# Mutating a minibinder against the LWR-salt protein

The target is the LWR-salt protein from Haloferacales, and the sequence here may represent just one domain of it.

Target sequence: MDSGYIFRVEFRLSPAIGSVEPHRFKTVYRHPLVAPPKDGWLFFRDWLWHGELTDRAQFRPIVSDALGVTVTNVQFSEVVISQPELECLDVAIENNLNKFGPDTSTAVRHAHLGSSIRVVDKA

The starting design, a 76-residue minibinder: DEEEEEEEFEIKITIAKDEDKDQVGLRYVNYLYKMSKAFKDKKLFRRIIRSFIEAFKENGFDKSYIDVLENILKKQ

Folding the sequences together gives this model.
Amino acid sequence: MDSGYIFRVEFRLSPAIGSVEPHRFKTVYRHPLVAPPKDGWLFFRDWLWHGELTDRAQFRPIVSDALGVTVTNVQFSEVVISQPELECLDVAIENNLNKFGPDTSTAVRHAHLGSSIRVVDKA
Amino acid sequence: DEEEEEEEFEIKITIAKDEDKDQVGLRYVNYLYKMSKAFKDKKLFRRIIRSFIEAFKENGFDKSYIDVLENILKKQ
């Protein structure tokens, strides 16, 4: 399983002429897990709070553009991360605590991701 | 070992009495063609297109529309 922020997505087929059932489909969107300090590494700080999107309305069109379909719902599921990637993230958070509210890397991760972290072996 | 499911969706198309079946067929063929170029989840798209092929057959759409959809599927 590739590293990334995993979102459950609902989309519809559009335009609809005639009537089609089902008109709602489900897929998964993986947003890249960017290694610090590259641009985008702070995605979790900017978009997630306690394991949920802070602004689904703002994120939904981003996912629509990325997937090429009309997204009607997007929900954060979990971040998939290897142990080395998690360690790298923790070091980067610890060295940049002024960019966050909490005062430890563990507290920062919990505040934004909650318990929605899946550590995988990617060797 | 987990196998990927490639089963079709049960897509049902309802065409109102005042709707032109050929216009419906053309609109969906064009839409699915555009989707084939942009949609990233190839496994899901293949399931969707197979389901539309069966739905077109069930609704008696002209074979020319079905042939286009089958060509789209082959190119995925």

The site combines a strand edge at target S19 and E21, a loop running from L13 to G18, and a largely hydrophobic surface that includes F11, V20, F25 and V69. The binder pairs a strand with that edge and lays two helices across the surface.

Every structure here is a model, and each verdict on whether binding strengthens, weakens or holds comes from computation rather than measurement. Each step mutates the best design so far and is compared with it.

## Step 1: D41->S

Binder D41 sits in a loop and forms a hydrogen bond with target T27. With serine in its place, predicted affinity decreases, so aspartate stays.

The variant has no reliably modelled position on the target. Serine is shorter and uncharged, so it may struggle to reproduce the bond.

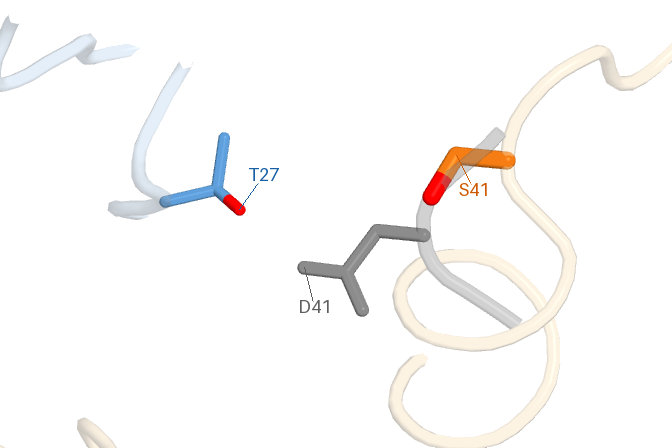
Binder D41->S, with the old side chain in gray, the new one in orange and target T27 in blue. Dashes in these pictures mark polar contacts in a single prediction; the text counts only contacts that most of the models share.

## Step 2: D41->N

The same partner of target T27 now becomes asparagine, which is similar in size to aspartate. Predicted affinity decreases, and the mutation is dropped.

Again the binding geometry is uncertain. Since both neutral replacements fare worse, the carboxylate itself probably matters, perhaps as a stronger hydrogen bond acceptor.

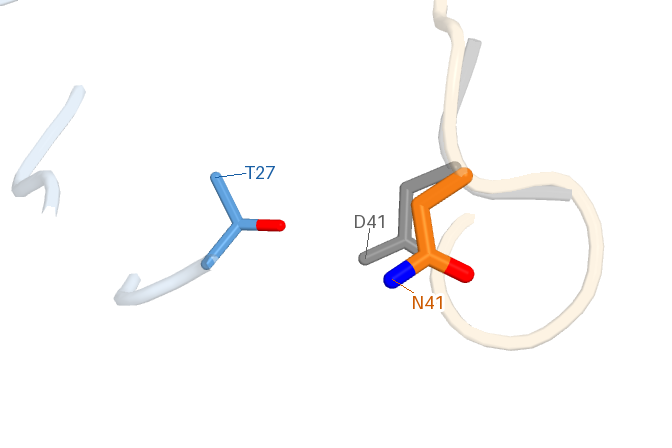
Binder D41->N overlaid on the earlier design's pose, beside target T27.

## Step 3: L44->V

L44, in the binder's second helix, rests against target F11 and T27. Changing it to valine decreases predicted affinity, and leucine is retained.

The model is too uncertain to show the new contacts. Valine has less reach and is less favorable in helices, either of which could contribute.

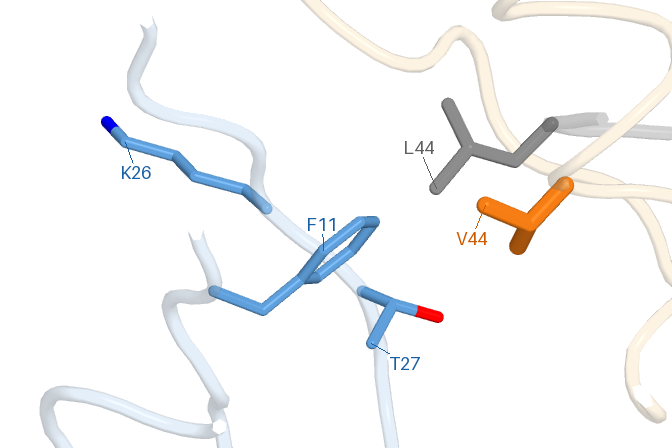
Binder L44->V with target F11, K26 and T27.

## Step 4: Q23->L

In the binder's first helix, Q23 touches target I17. Leucine here brings a decrease in predicted affinity and is not kept.

A hydrophobic side chain might seem a natural match for isoleucine, but no dependable complex emerges, leaving the result unexplained.

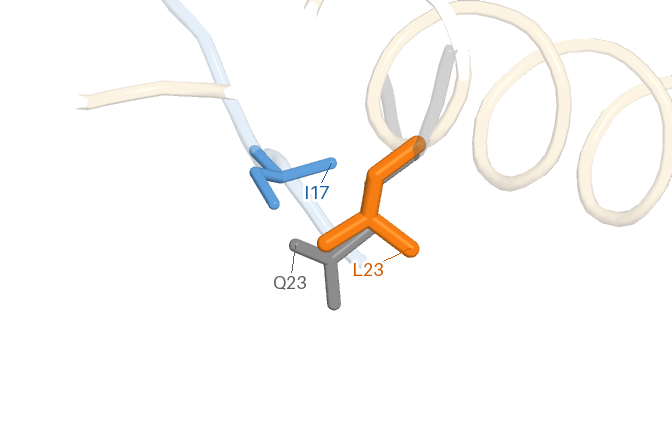
Binder Q23->L superimposed on the earlier design's pose, near target I17.

## Step 5: L44->E

Binder L44, the neighbor of target F11 and T27, is now exchanged for glutamate. Predicted affinity decreases, so the starting design stands.

The variant cannot be placed with confidence. Burying a charge beside a phenyl ring is likely costly, and together with the valine result this suggests a need for both hydrophobicity and reach.

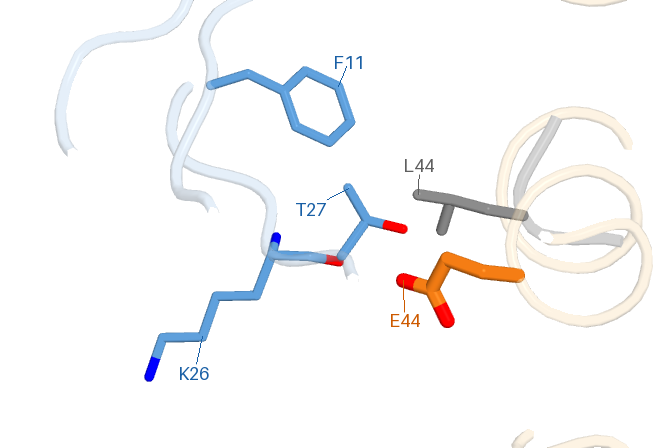
Binder L44->E alongside target F11, K26 and T27.

## Step 6: I48->Y

One turn along the second helix, binder I48 contacts target F11 and F25. When it becomes tyrosine, predicted affinity decreases, and isoleucine remains.

The new contacts are unresolved. A bulky ring with a polar tip may fit poorly against those phenylalanines.

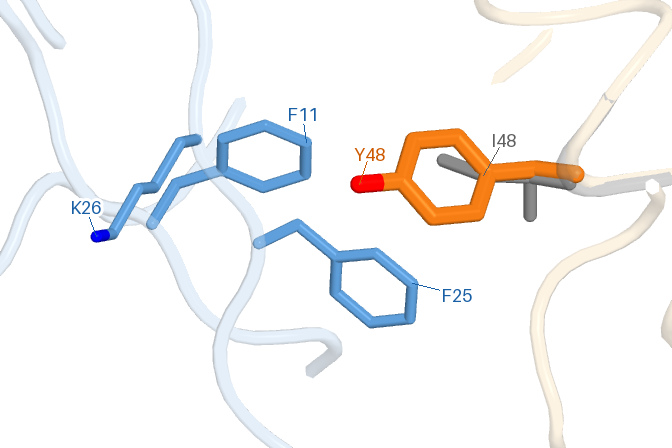
Binder I48->Y overlaid on the earlier design's pose, with target F11, F25 and K26.

## Step 7: K12->R and F39->Y

Binder K12 lies in the strand, hydrogen bonded backbone to backbone with target E21, while binder F39 reaches from a loop to target F11 and V69. Together the mutations decrease predicted affinity, and neither is carried forward.

There is no trustworthy arrangement to inspect. An added hydroxyl could be unwelcome on a hydrophobic patch, but its effect cannot be separated from the arginine's.

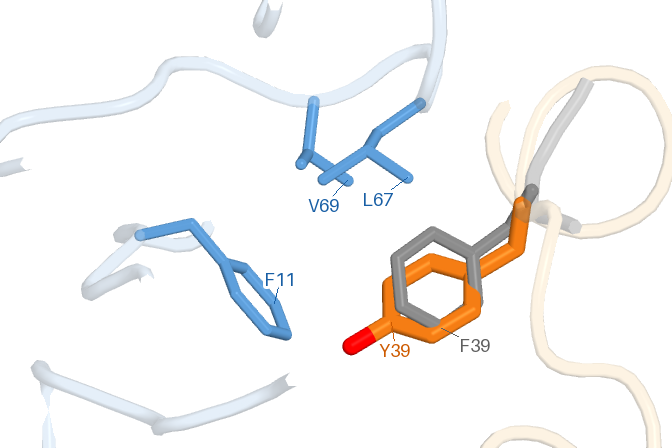
Binder F39->Y laid onto the earlier design's pose, with target F11, L67 and V69.

## Step 8: M35->Y

From the binder's first helix, M35 nestles among target F11, L13 and V69. Predicted affinity decreases with tyrosine, so methionine stays.

How this variant would sit is unclear. Flexible methionine can plausibly adapt to a space that a rigid ring cannot.

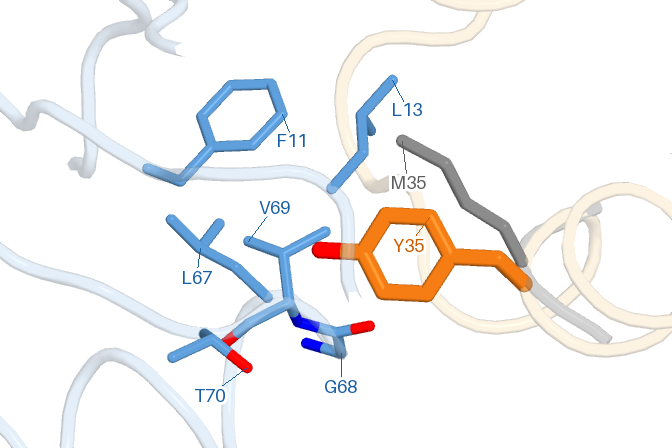
Binder M35->Y overlaid on the earlier design's pose, among target residues including F11, L13 and V69.

## Step 9: V24->A and F52->H

Binder V24, in the first helix, touches target I17, and binder F52, in the second, meets target L13 and V20. The double mutant shows a decrease in predicted affinity and is set aside.

Its placement is unreliable. Both mutations reduce hydrophobic character and could loosen the packing, though neither is tested alone.

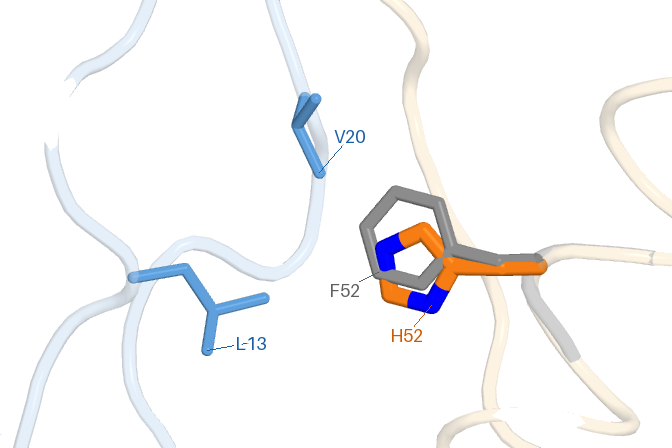
Binder F52->H superimposed on the earlier design's pose, with target L13 and V20.

## Step 10: I11->A and T14->S

Binder I11, just before the strand, leans on target F25, while the backbone of binder T14 pairs with that of target S19. Shortening both side chains decreases predicted affinity, and both originals are kept.

No clear binding mode is found. Alanine may leave a gap, or serine may support the strand less well than threonine does.

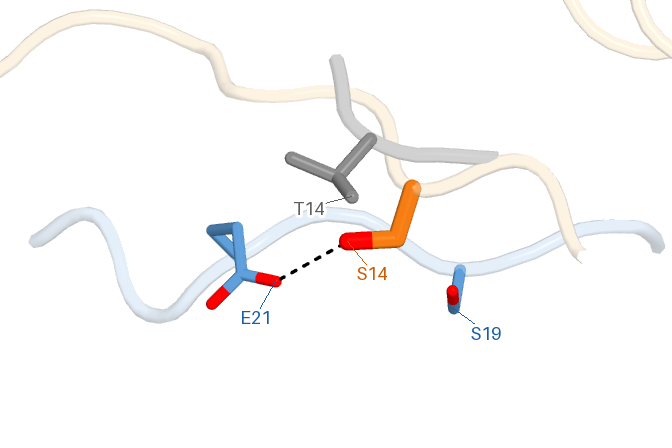
Binder T14->S with target S19 and E21.

## Step 11: F9->I

F9, in a binder loop, lies against target F25. With isoleucine, predicted affinity decreases, leaving the starting sequence as the best design so far.

The modelled complex is too doubtful to interpret, but loss of contact between aromatic rings is a plausible cause.

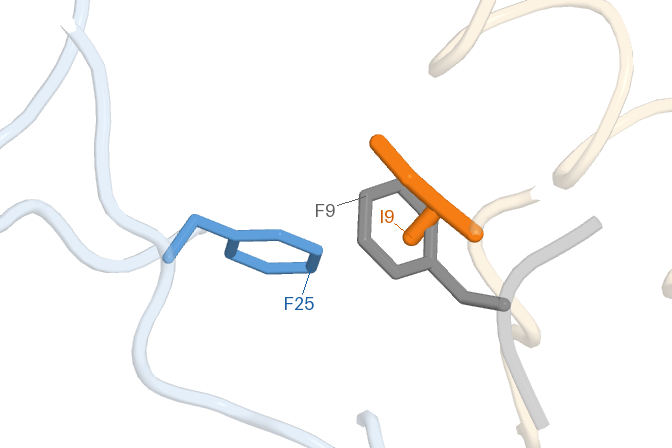
Binder F9->I beside target F25.

## Step 12: R27->D

Binder R27, in the first helix, rests on target I17, and aspartate both shortens it and reverses its charge. Predicted affinity increases greatly, making this the best design so far.

D27 touches target A16 and I17 and hydrogen bonds to their backbone. A short carboxylate is well suited to accepting bonds from a loop's exposed NH groups, which arginine's side chain cannot do, and this likely underlies the gain.

Packing also shifts elsewhere. Binder F9 picks up target P22, binder I11 reaches target V20, binder L44 trades target T27 for F25, and binder I48 loses target F11.

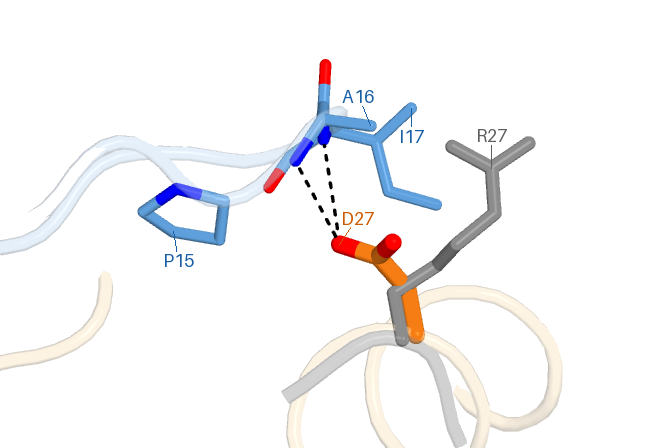
Binder R27->D with target P15, A16 and I17.

## Step 13: Y31->V

Binder Y31, a helical turn from D27, now lies along target L13, S14 and P15 and hydrogen bonds to the S14 backbone. Valine causes a large decrease in predicted affinity and is discarded.

V31 still touches target L13 and P15 but loses S14 entirely. Binder D27 also lets go of target A16, and binder F9 of target P22, although binder I48 regains target F11. Tyrosine's long ring and hydroxyl probably help secure the target loop.

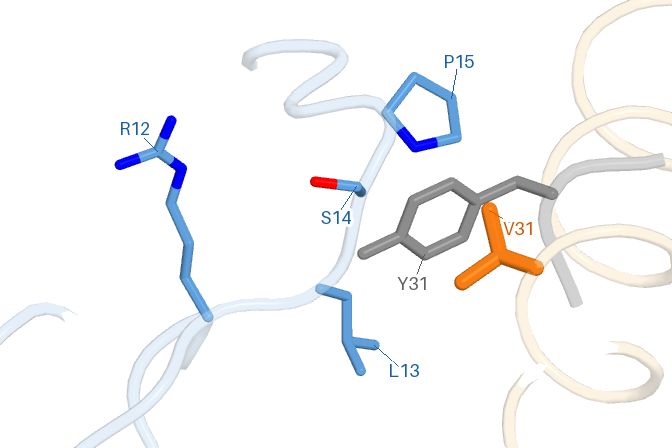
Binder Y31->V with target R12, L13, S14 and P15.

## Step 14: Y28->F

In the same helix, binder Y28 contacts target P15 and V20 and hydrogen bonds to the backbone of target I17 and S19. Removing its hydroxyl decreases predicted affinity, so tyrosine is retained.

F28 keeps the ring contacts without the hydrogen bonds, suggesting that those bonds matter. Binder F9, I11 and Y31 also lose touch with target P22, V20 and P15, respectively.

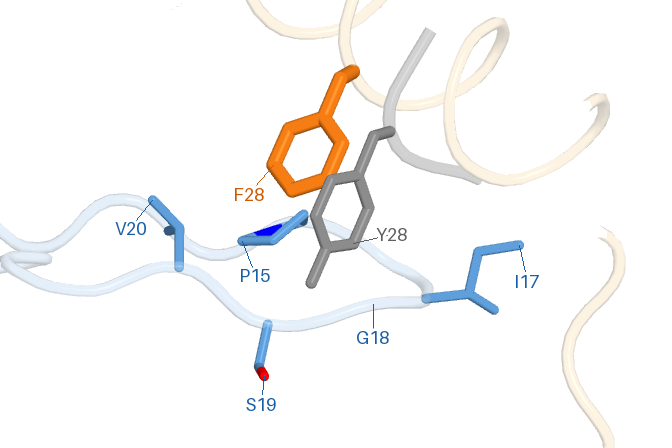
Binder Y28->F with target P15, I17, G18, S19 and V20.

## Step 15: E10->S and A16->P

These positions lie in loops flanking the binder's strand. Binder E10 only grazes target E21 and P22, and binder A16 has no consistent partner. Predicted affinity increases, and both mutations join R27->D.

Binder S10 remains at the fringe, whereas binder P16 settles against target G18. Binder F39 gains packing and a backbone hydrogen bond with target L67. Binder E19 swaps its bond to target G18 for contact with I17, and binder D27 loses its hold on target A16. Proline may help by adding contact and stiffening the loop, but the credit cannot be divided between the mutations.

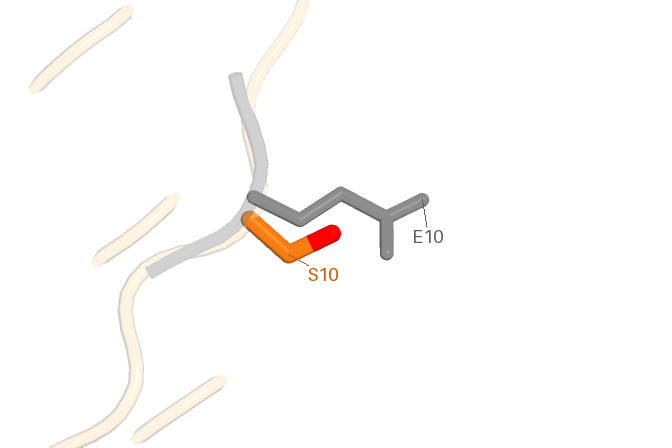
Binder E10->S, with no target residue near enough to be drawn.

## Step 16: K40->Q

Binder K40, in the loop between the helices, only brushes target L67. Glutamine gives an increase in predicted affinity and is kept.

Q40 fits against target Y29 and L67 and hydrogen bonds to the backbone of target R30, while binder L44 loses target F25. A neutral amide is probably easier to tuck against this surface than a charged amine.

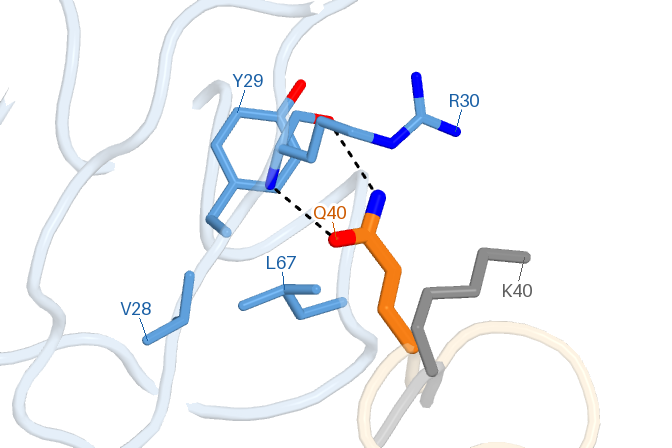
Binder K40->Q with target V28, Y29, R30 and L67.

## The final design

The best design overall carries E10->S, A16->P, R27->D and K40->Q. Its predicted affinity is far higher than at the start, and its interface is modelled with confidence.

Final sequence: DEEEEEEEFSIKITIPKDEDKDQVGLDYVNYLYKMSKAFQDKKLFRRIIRSFIEAFKENGFDKSYIDVLENILKKQ

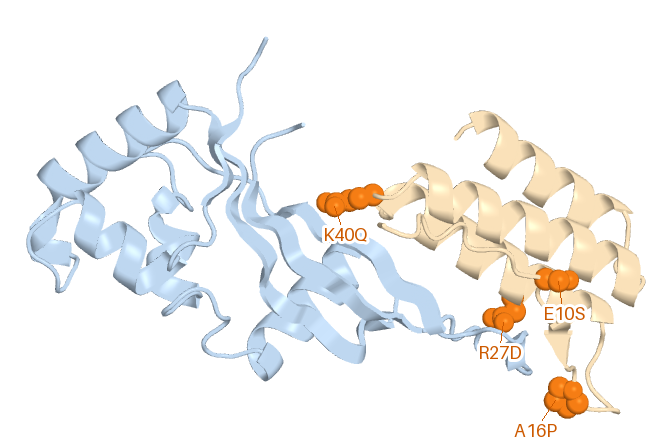
The whole final complex, with the target in pale blue, the binder in pale orange and side chains that differ from the start as orange spheres.

## What this target wants from a binder

The predictions favor side chains that hydrogen bond to the target's backbone. On the binder, that means aspartate at 27 and tyrosines at 28 and 31 for the stretch from target S14 to I17, and glutamine at 40 for target R30. They also favor aspartate at binder 41, facing target T27, and serine at 10 with proline at 16, supported only as a pair.

Alongside these, the favored design keeps binder K12 and T14 paired with the target's strand edge. Binder F9, I11, M35, F39, L44, I48 and F52 supply nonpolar cover for the surface around target F11, L13, V20, F25 and V69.

The predictions argue against removing the hydroxyl at binder 28, shrinking 31, neutralizing 41, or putting isoleucine at 9, tyrosine at 35 or 48, or valine or glutamate at 44. The hydrophobic surface appears to need side chains of the appropriate shape, while the exposed backbone around it appears to reward well-placed polar groups.